# Fitting a nanobody loop to an archaeal PadR protein

The target was an archaeal protein containing the N-terminal domain of a PadR transcription regulator. Its binding site spanned a helical surface and neighbouring strands, with arginines and lysines set among uncharged side chains.

Target sequence: MKTEESFLTNLTKLYVLVALHKSPKYGYELMSDFLKITGKNLSAGQVYPLLNSMRKNGLVDVSAAYEGYRERKVYSLTDEGRKLRETVLGQLRDLLDYGGVCLE

Starting nanobody: QVQLVESGGGSVQAGGSLRLSCAASGKTSDIKAVGWFRQAPGKEREGVAALRLSDGSTYYADSVKGRFTVSLDNAKNTVYLQMNSLKPEDTALYYCAADDVSLYNDDEPWAWSYWGQGTQVTVSA

Predicted starting complex, target first:
């Protein structure tokens, strides 16, 4: 209940949930993609605490990967994260259908 | 999870010294790096010093090299920051941090996994 509502009513949480479904991502990719998609800045102080919270809640996995010689954190959804994504997207679709918005 | 609690902050005159402590508890066996960060009002959080547990290597910001020393007491699960020759520009809230995943995430302080609550250091001219 609280987790599902929070992800539906907070655009940043919804964004991270759907972005990580596409592929595992670095934190900086989440920020740069958000800017490209929305024209708005998503700061490190917003995205990383969210990712850490999602990790604590079993929604996100984190691992080390190399980008050149630098070891960076890569984030991906767990099975529980993917299930939450399906639930939240269903609720969003219902809201858009209520409003007469075409998703095609 | 890992809990971190800082202590040792306070007020000191320029040229003085302080020693910060960070007590770690919880699943500390998984920790790969420990470090100290600071944030002055209106500024971004910045790395001050870090220590990699695997080989003991250390990192220091250029602004604190030669004045600050990070160290670890494994028996006490405590990280220290010895701060000597303090300057007014060292005034900030100092945070202890630890990471159980990556050793080289130094360009993004916010990405570290575990954080303490911070301890204030104020350096008077």
């Amino acid at each position: 209940m609280k987790t599902e509502e929070s992800f539906l009513t907070n655009l940043t949480k919804l964004y991270v949930l759907v972005a990580l479904h596409k592929s595992p991502k670095y934190g900086y990719e989440l920020m740069s993609d958000f800017l490209k998609i929305t024209g708005k800045n998503l700061s490190a102080g917003q995205v990383y605490p969210l990712l850490n919270s999602m990790r604590k809640n079993g929604l996100v996995d984190v691992s080390a990967a190399y980008e050149g010689y630098r070891e960076r954190k890569v984030y991906s959804l767990t099975d529980e994260g993917r299930k939450l994504r399906e639930t939240v997207l269903g609720q969003l679709r219902d809201l858009l259908d209520y409003g007469g918005v075409c998703l095609e | 999870q890992v809990q971190l609690v800082e202590s040792g902050g306070g007020s000191v005159q320029a040229g003085g010294s302080l020693r910060l402590s960070c007590a770690a508890s919880g699943k500390t066996s998984d920790i790969k790096a420990v470090g100290w960060f600071r944030q002055a009002p209106g500024k971004e959080r910045e790395g001050v010093a870090a220590l990699r547990l695997s080989d003991g290597s250390t990192y220091y910001a250029d602004s604190v090299k030669g004045r600050f020393t990070v160290s670890l007491d494994n028996a006490k699960n405590t990280v220290y920051l010895q701060m000597n020759s303090l300057k007014p520009e060292d005034t900030a809230l100092y945070y202890c941090a630890a990471d159980d995943v990556s050793l080289y995430n130094d360009d993004e302080p916010w990405a570290w996994s575990y954080w303490g609550q911070g301890t204030q250091v104020t350096v008077s001219a």

The structures and binding outcomes described here were all predicted on a computer rather than measured. Numbering runs sequentially along each chain, without an antibody scheme, and residues belong to the binder unless marked as the target's.

The starting nanobody met the site with CDR3, its third binding loop. Asp99, Asp100 and Asp107 formed salt bridges, Val101 rested on the strands, and Trp110 lay against the helical surface. Each mutant was built from the working design, the best one so far, and compared with it.

## The flanks of CDR3 and the target's strands

S102D with S113Q seemed to help predicted binding, and both mutations entered the working design. Ser102 had rested against target Glu71, whereas Asp102 only grazed it and target Ala64. At 113, the longer glutamine traded a hydrogen bond to target Lys73 for one to target Asn52. Elsewhere, Arg52 gained a salt bridge and Tyr104 a backbone hydrogen bond, both to target Glu71, and Leu103 settled against target Lys73. Some of the benefit may therefore have been indirect.

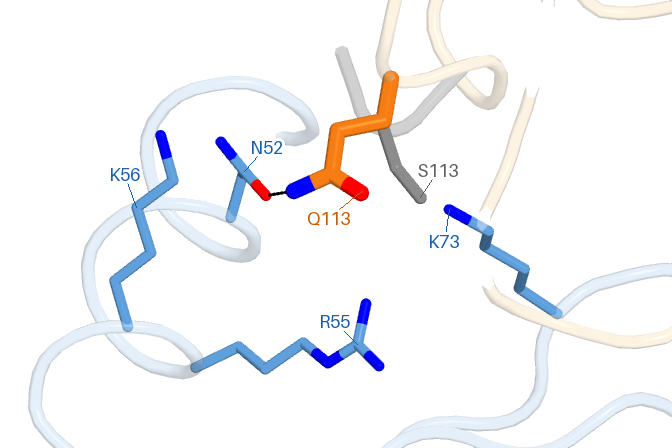
S113Q near target Asn52 and Lys73, with the old side chain gray, the new one orange and target residues blue. Throughout, dashed lines are the polar contacts of just the one model drawn; the text follows the consensus of the predictions, so the two can differ.

For V101H with Y104W, the predicted change in binding was a decrease. Val101 had covered target Val62, Ser63, Ala64 and Lys73, but the more polar histidine kept only the first and last. The bulkier Trp104 lost tyrosine's hold on target Glu71, and neighbouring Asn105 let go of target Tyr69 and Arg70. The loop apparently fitted the strands less well.

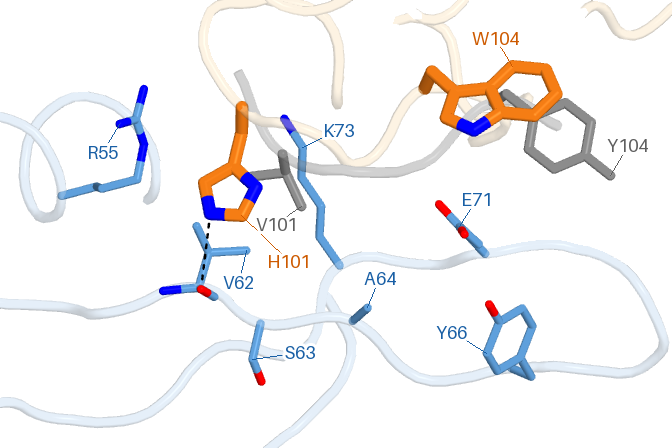
V101H and Y104W beside target Val62, Ala64, Glu71 and Lys73.

After V101D and Q113N, modelled binding moved sharply downward. No reliable arrangement of the complex emerged, so the new contacts were unknown. Putting a charge where valine had packed was plausibly costly, and the shorter asparagine may have fallen short of target Asn52.

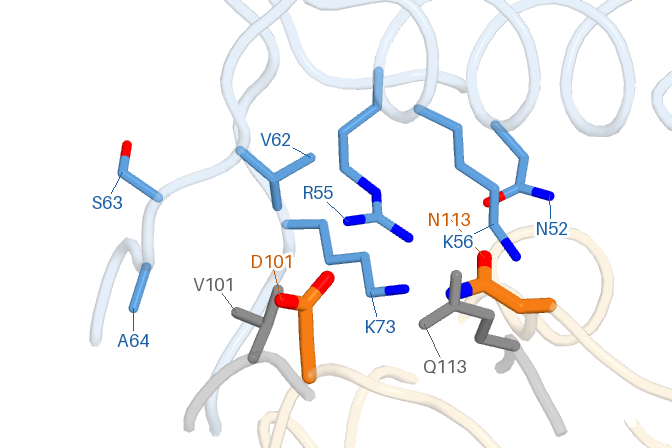
V101D and Q113N with target Asn52, Val62, Ala64 and Lys73.

## Around the target's Arg70, Arg72 and Lys73

Consider D106Q with A111V: predicted affinity fell below that of the working design. Asp106 had formed a salt bridge with target Arg72, while neutral glutamine merely brushed target Glu71 and Lys73. Glu108 took over that bridge but left target Tyr48, and Asn105 lost its backbone bond to target Arg70. Val111 preserved alanine's contact with target Tyr48 and its backbone bond to target Lys73, making the lost charge the likelier cause.

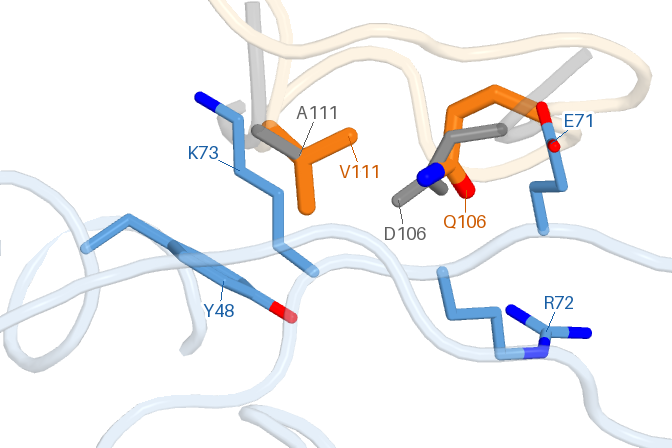
D106Q and A111V among target Tyr48, Glu71, Arg72 and Lys73.

Computed binding after D99F and Y104F deteriorated badly, leaving no trustworthy structure. Phenylalanine could not replace the salt bridge from Asp99 to target Lys73. That looked more serious than removing the hydroxyl of Tyr104, which had bonded to target Glu71 through its backbone, though neither mutation was tried alone.

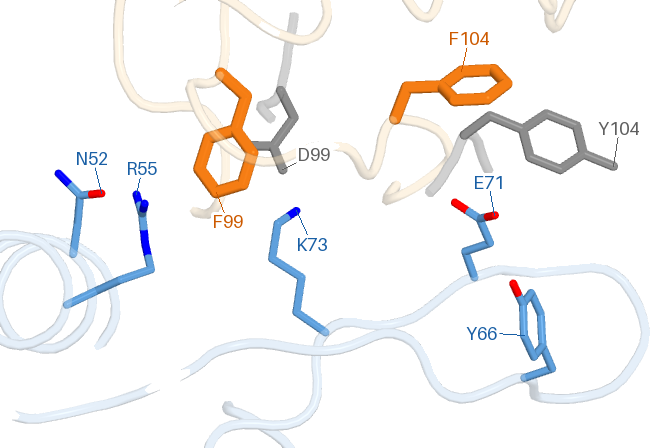
D99F and Y104F near target Glu71 and Lys73.

Y59W in CDR2, paired with N105R, was expected to leave binding about as it was, and the working design stayed unchanged. Trp59 lost tyrosine's hydrogen bond to target Arg70, and Asp107 stopped packing against that residue. Arg105 kept asparagine's bond to the backbone of target Tyr69, gave up its other hydrogen bonds, and lay along target Tyr69, Arg70 and Glu71. Broader packing may have offset the losses.

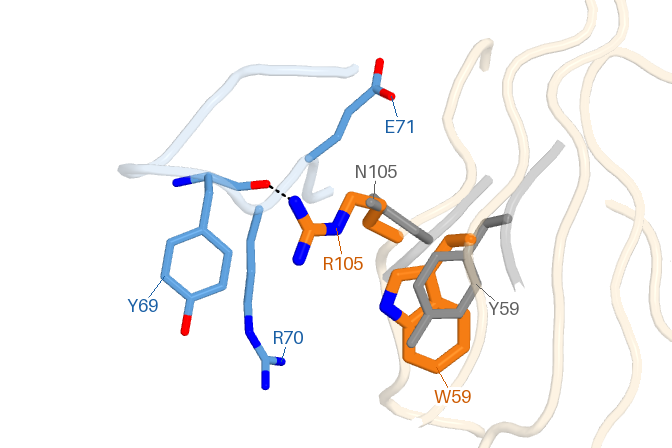
Y59W and N105R alongside target Tyr69, Arg70 and Glu71.

D106N with E108H seemed to hurt predicted binding. Asn106 rested on target Arg70 and Glu71 instead of bridging to target Arg72, while His108 kept contact with target Tyr48 and added target Ala44. Asp107 gained contacts with target Arg72 and Lys73, but Asn105 lost target Tyr69 and Arg70. Removing two acids probably suited this positively charged surface poorly.

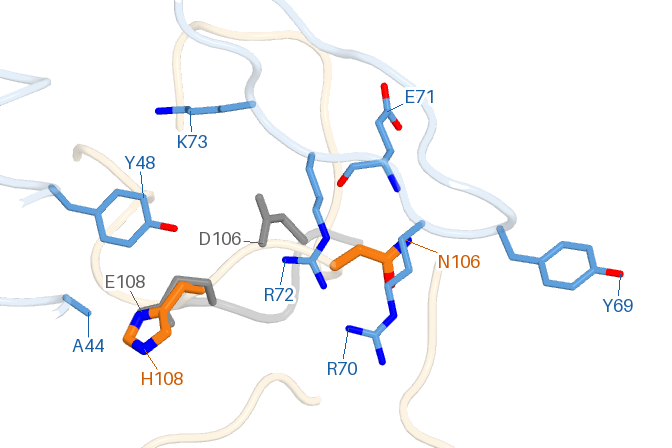
D106N and E108H with target Ala44, Tyr48, Arg70 and Arg72.

## CDR2 and the patch under position 101

For R52M with V101F, the computed change in binding was a large increase, and both joined the working design. Phe101 covered the same target residues as valine, Val62, Ser63, Ala64 and Lys73, and its broad, nonpolar ring may have covered them more fully. In CDR2, Met52 gave up arginine's hydrogen bond to target Tyr66 and salt bridge with target Glu71, making no lasting contact itself.

Contacts shifted along CDR3 too. Tyr104 left target Glu71 and Leu103 left target Lys73, while Glu108 gained a hydrogen bond to target Tyr48 and a salt bridge with target Arg72. The improvement could have come from either mutation or from their combination.

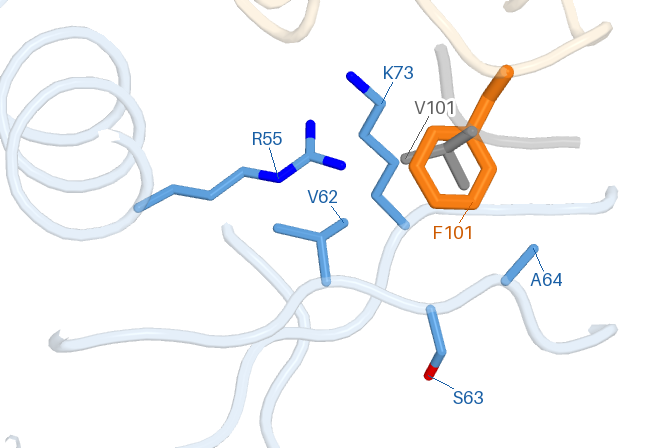
V101F against target Val62, Ser63, Ala64 and Lys73.

After F101Y and D107E, modelled binding dropped far below the new working design, with no dependable placement of the nanobody. Both changes were chemically modest. Tyrosine added a hydroxyl to the ring on the strand patch, and glutamate lengthened the acid that had bridged target Arg70 and Arg72. At least one position apparently needed a precise fit.

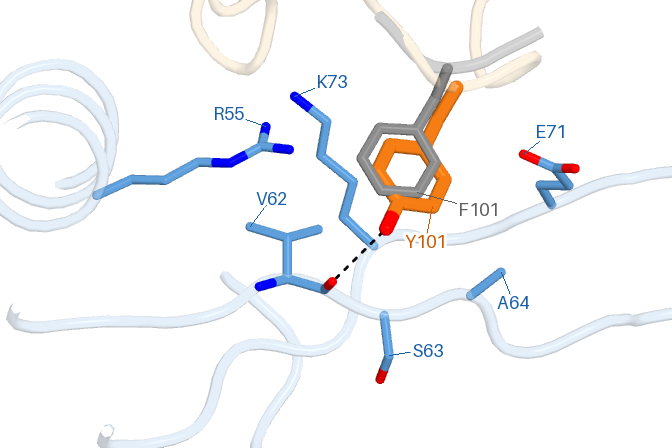
F101Y beside target Val62, Ser63, Ala64 and Lys73.

## The target's helical face and the middle of CDR3

Take N105S with Q113D: predicted affinity was greatly lowered, and the bound structure became uncertain. Asn105 had bonded to the backbone of target Glu71, and Gln113 to target Arg55 and the backbone of target Asn52. Both replacements were shorter, and aspartate lacked glutamine's hydrogen-bond-donating amide. Reach and bonding may have mattered more than extra negative charge.

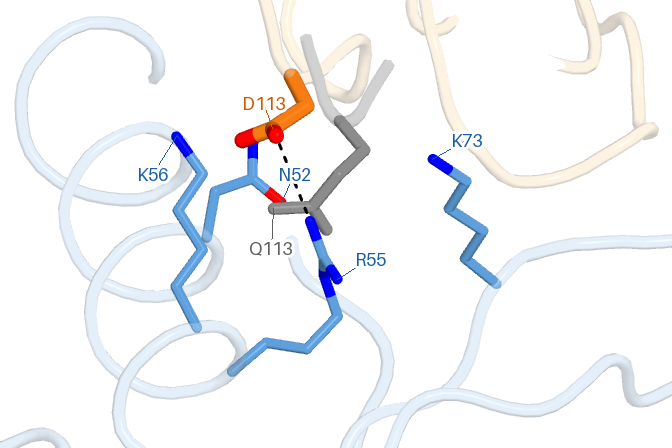
Q113D near target Asn52, Arg55 and Lys56.

Predicted binding after D107W and W112E deteriorated severely, and the new contacts could not be assigned. Tryptophan at 107 removed the charge that had paired with target Arg70 and Arg72. Trp112 had bonded to target Asn52 through its backbone, which glutamate could also do in principle, although the lost ring may have supported the loop's shape.

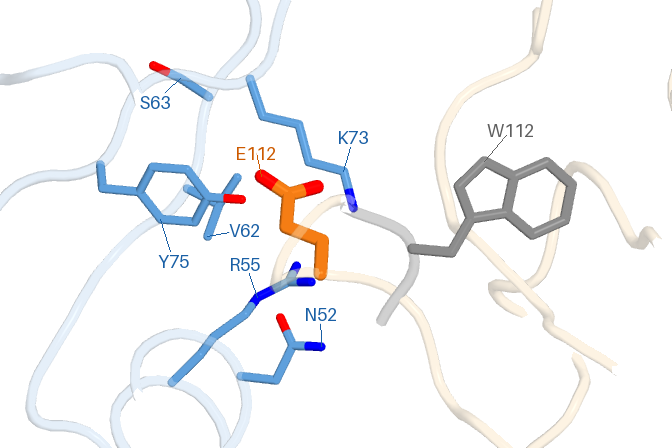
W112E overlaid on the working design's pose, near target Asn52, Arg55 and Tyr75.

D100Y with N105F was expected to weaken binding greatly, and gave no convincing complex. Aromatic rings replaced the acid paired with target Arg55 and the amide bonded to the backbone of target Glu71. Added bulk was presumably a poor substitute for those polar interactions.

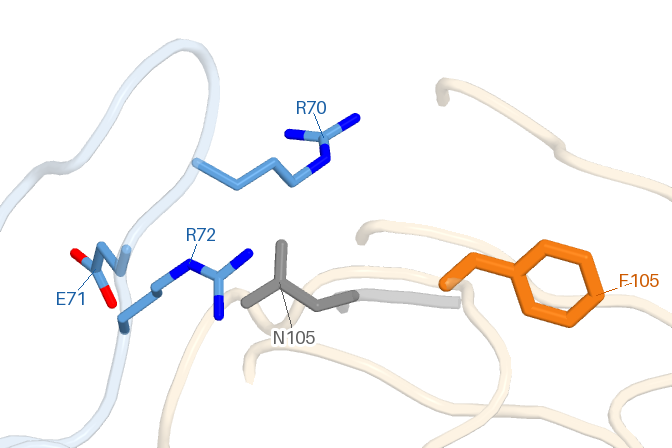
N105F next to target Arg70, Glu71 and Arg72.

## The packing residues of CDR3

F101W with Y114P seemed to hurt predicted binding badly, leaving the nanobody's position unresolved. Tryptophan may have been too large for phenylalanine's place on the strands. Proline, however, both removed the ring that had leaned on target Lys56 and constrained the backbone, so either could have been responsible.

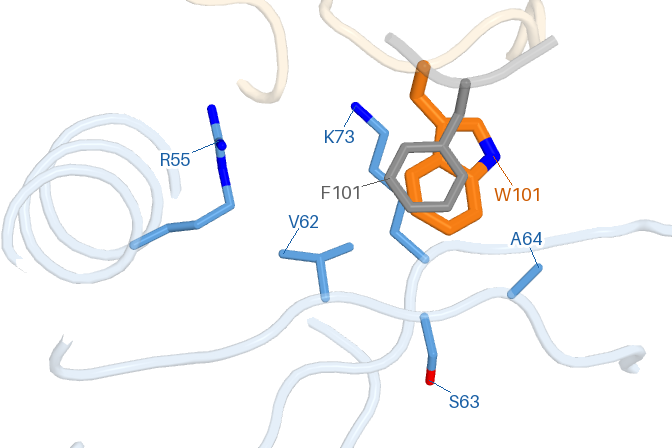
F101W with target Val62, Ser63, Ala64 and Lys73.

For F101K with L103D, the computed change in binding was a steep decrease, without a reliable structure to inspect. Both mutations made nonpolar packing residues charged. Judging from the old contacts, each could have met a like charge: Lys101 near target Lys73, and Asp103 near target Glu71.

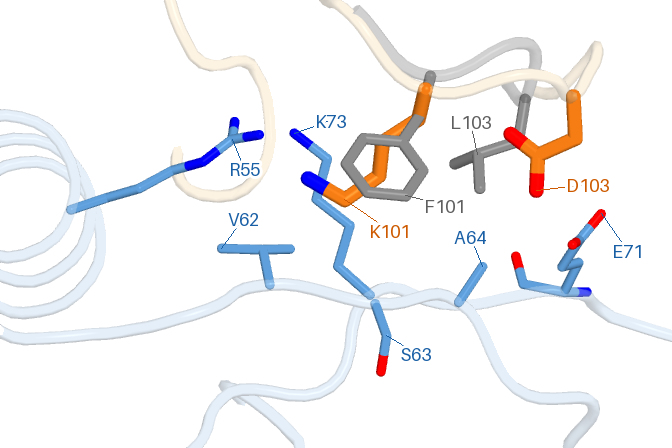
F101K and L103D overlaid on the working design's pose, near target Val62, Glu71 and Lys73.

After L103D and Q113D, modelled binding moved far downward, and no clear binding mode remained. Aspartates replaced the leucine resting on target Glu71 and the glutamine bonded to target Asn52 and Arg55. Each mutation had also fared poorly with a different partner, which cast suspicion on both without isolating either.

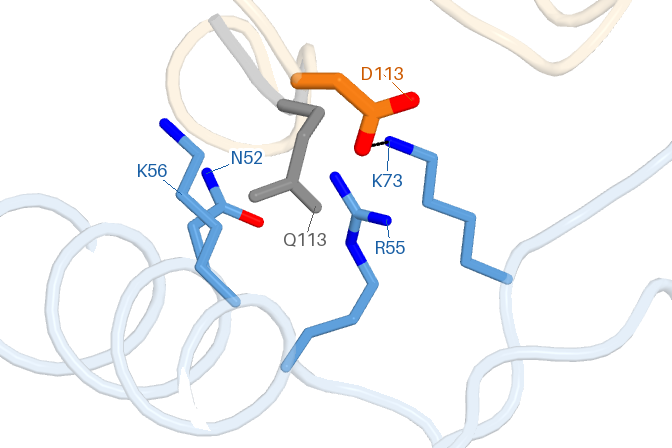
Q113D alongside target Asn52, Arg55, Lys56 and Lys73.

## The loop's salt bridges

Consider N105R with E108L: predicted affinity was much reduced, and the complex could not be placed with confidence. Leucine could supply neither the hydrogen bond from Glu108 to target Tyr48 nor its salt bridge with target Arg72. Arginine replaced the asparagine bonded to target Glu71, but had been tolerated before. That pointed toward E108L, although the earlier background and partner were different.

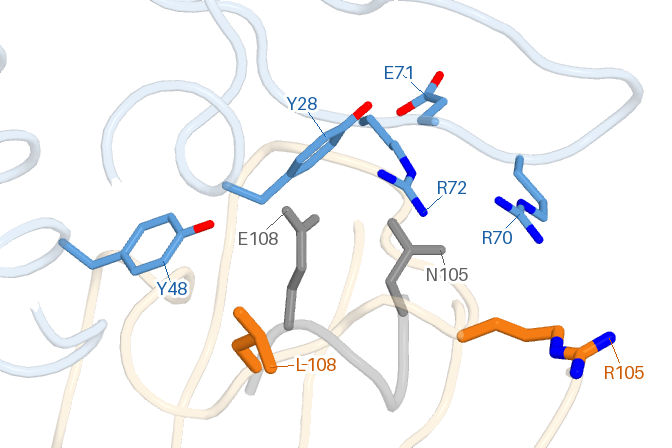
N105R and E108L among target Tyr48, Arg70, Glu71 and Arg72.

Computed binding after D99R and D100E deteriorated sharply, with no credible bound structure. Arginine reversed the charge facing target Lys73, probably turning attraction into repulsion. Glutamate preserved the charge facing target Arg55, though its extra length may have disturbed that bridge.

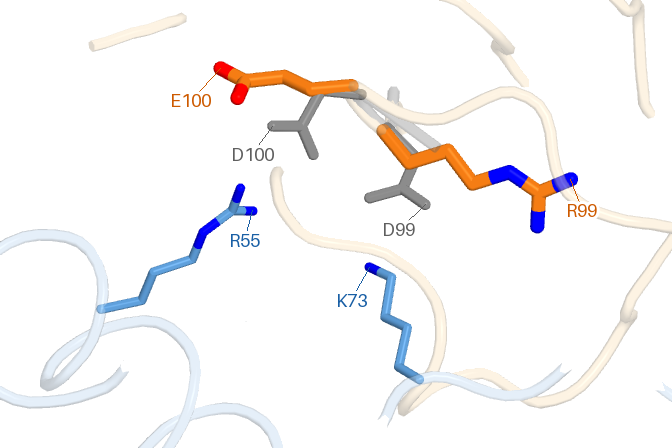
D99R and D100E overlaid on the working design's pose, beside target Arg55 and Lys73.

## What this target wants from a binder

The best design overall carried R52M, V101F, S102D and S113Q. It was predicted to bind far better than the starting nanobody, with a confidently modelled interface.

Final sequence: QVQLVESGGGSVQAGGSLRLSCAASGKTSDIKAVGWFRQAPGKEREGVAALMLSDGSTYYADSVKGRFTVSLDNAKNTVYLQMNSLKPEDTALYYCAADDFDLYNDDEPWAWQYWGQGTQVTVSA

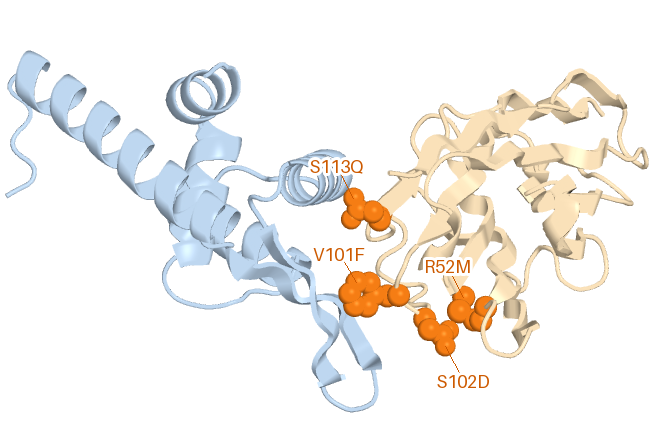
The whole final complex, with the target pale blue, the binder pale orange and side chains that differ from the start as orange spheres.

The predictions favored a CDR3 with acids facing the target's basic residues: Asp99 at target Lys73, Asp100 at target Arg55, and Asp106, Asp107 and Glu108 around target Arg70 and Arg72. They also favored nonpolar packing, with Phe101 on the strand patch and Leu103 against target Glu71, and an amide at 113 able to reach target Asn52 and Arg55. Trp110 covered target Ala44, Gly45, Tyr48 and Pro49 in both the starting and final designs, but was never varied. Direct CDR2 contacts appeared dispensable.

The predictions disfavored mutants that removed or reversed those acids, put aspartate at 103 or 113, or gave 101 a charged, more polar or larger side chain than phenylalanine. Even lengthening aspartate to glutamate at 100 or 107 accompanied large predicted losses. Because mutations always came in pairs, these preferences for individual positions remain inferences.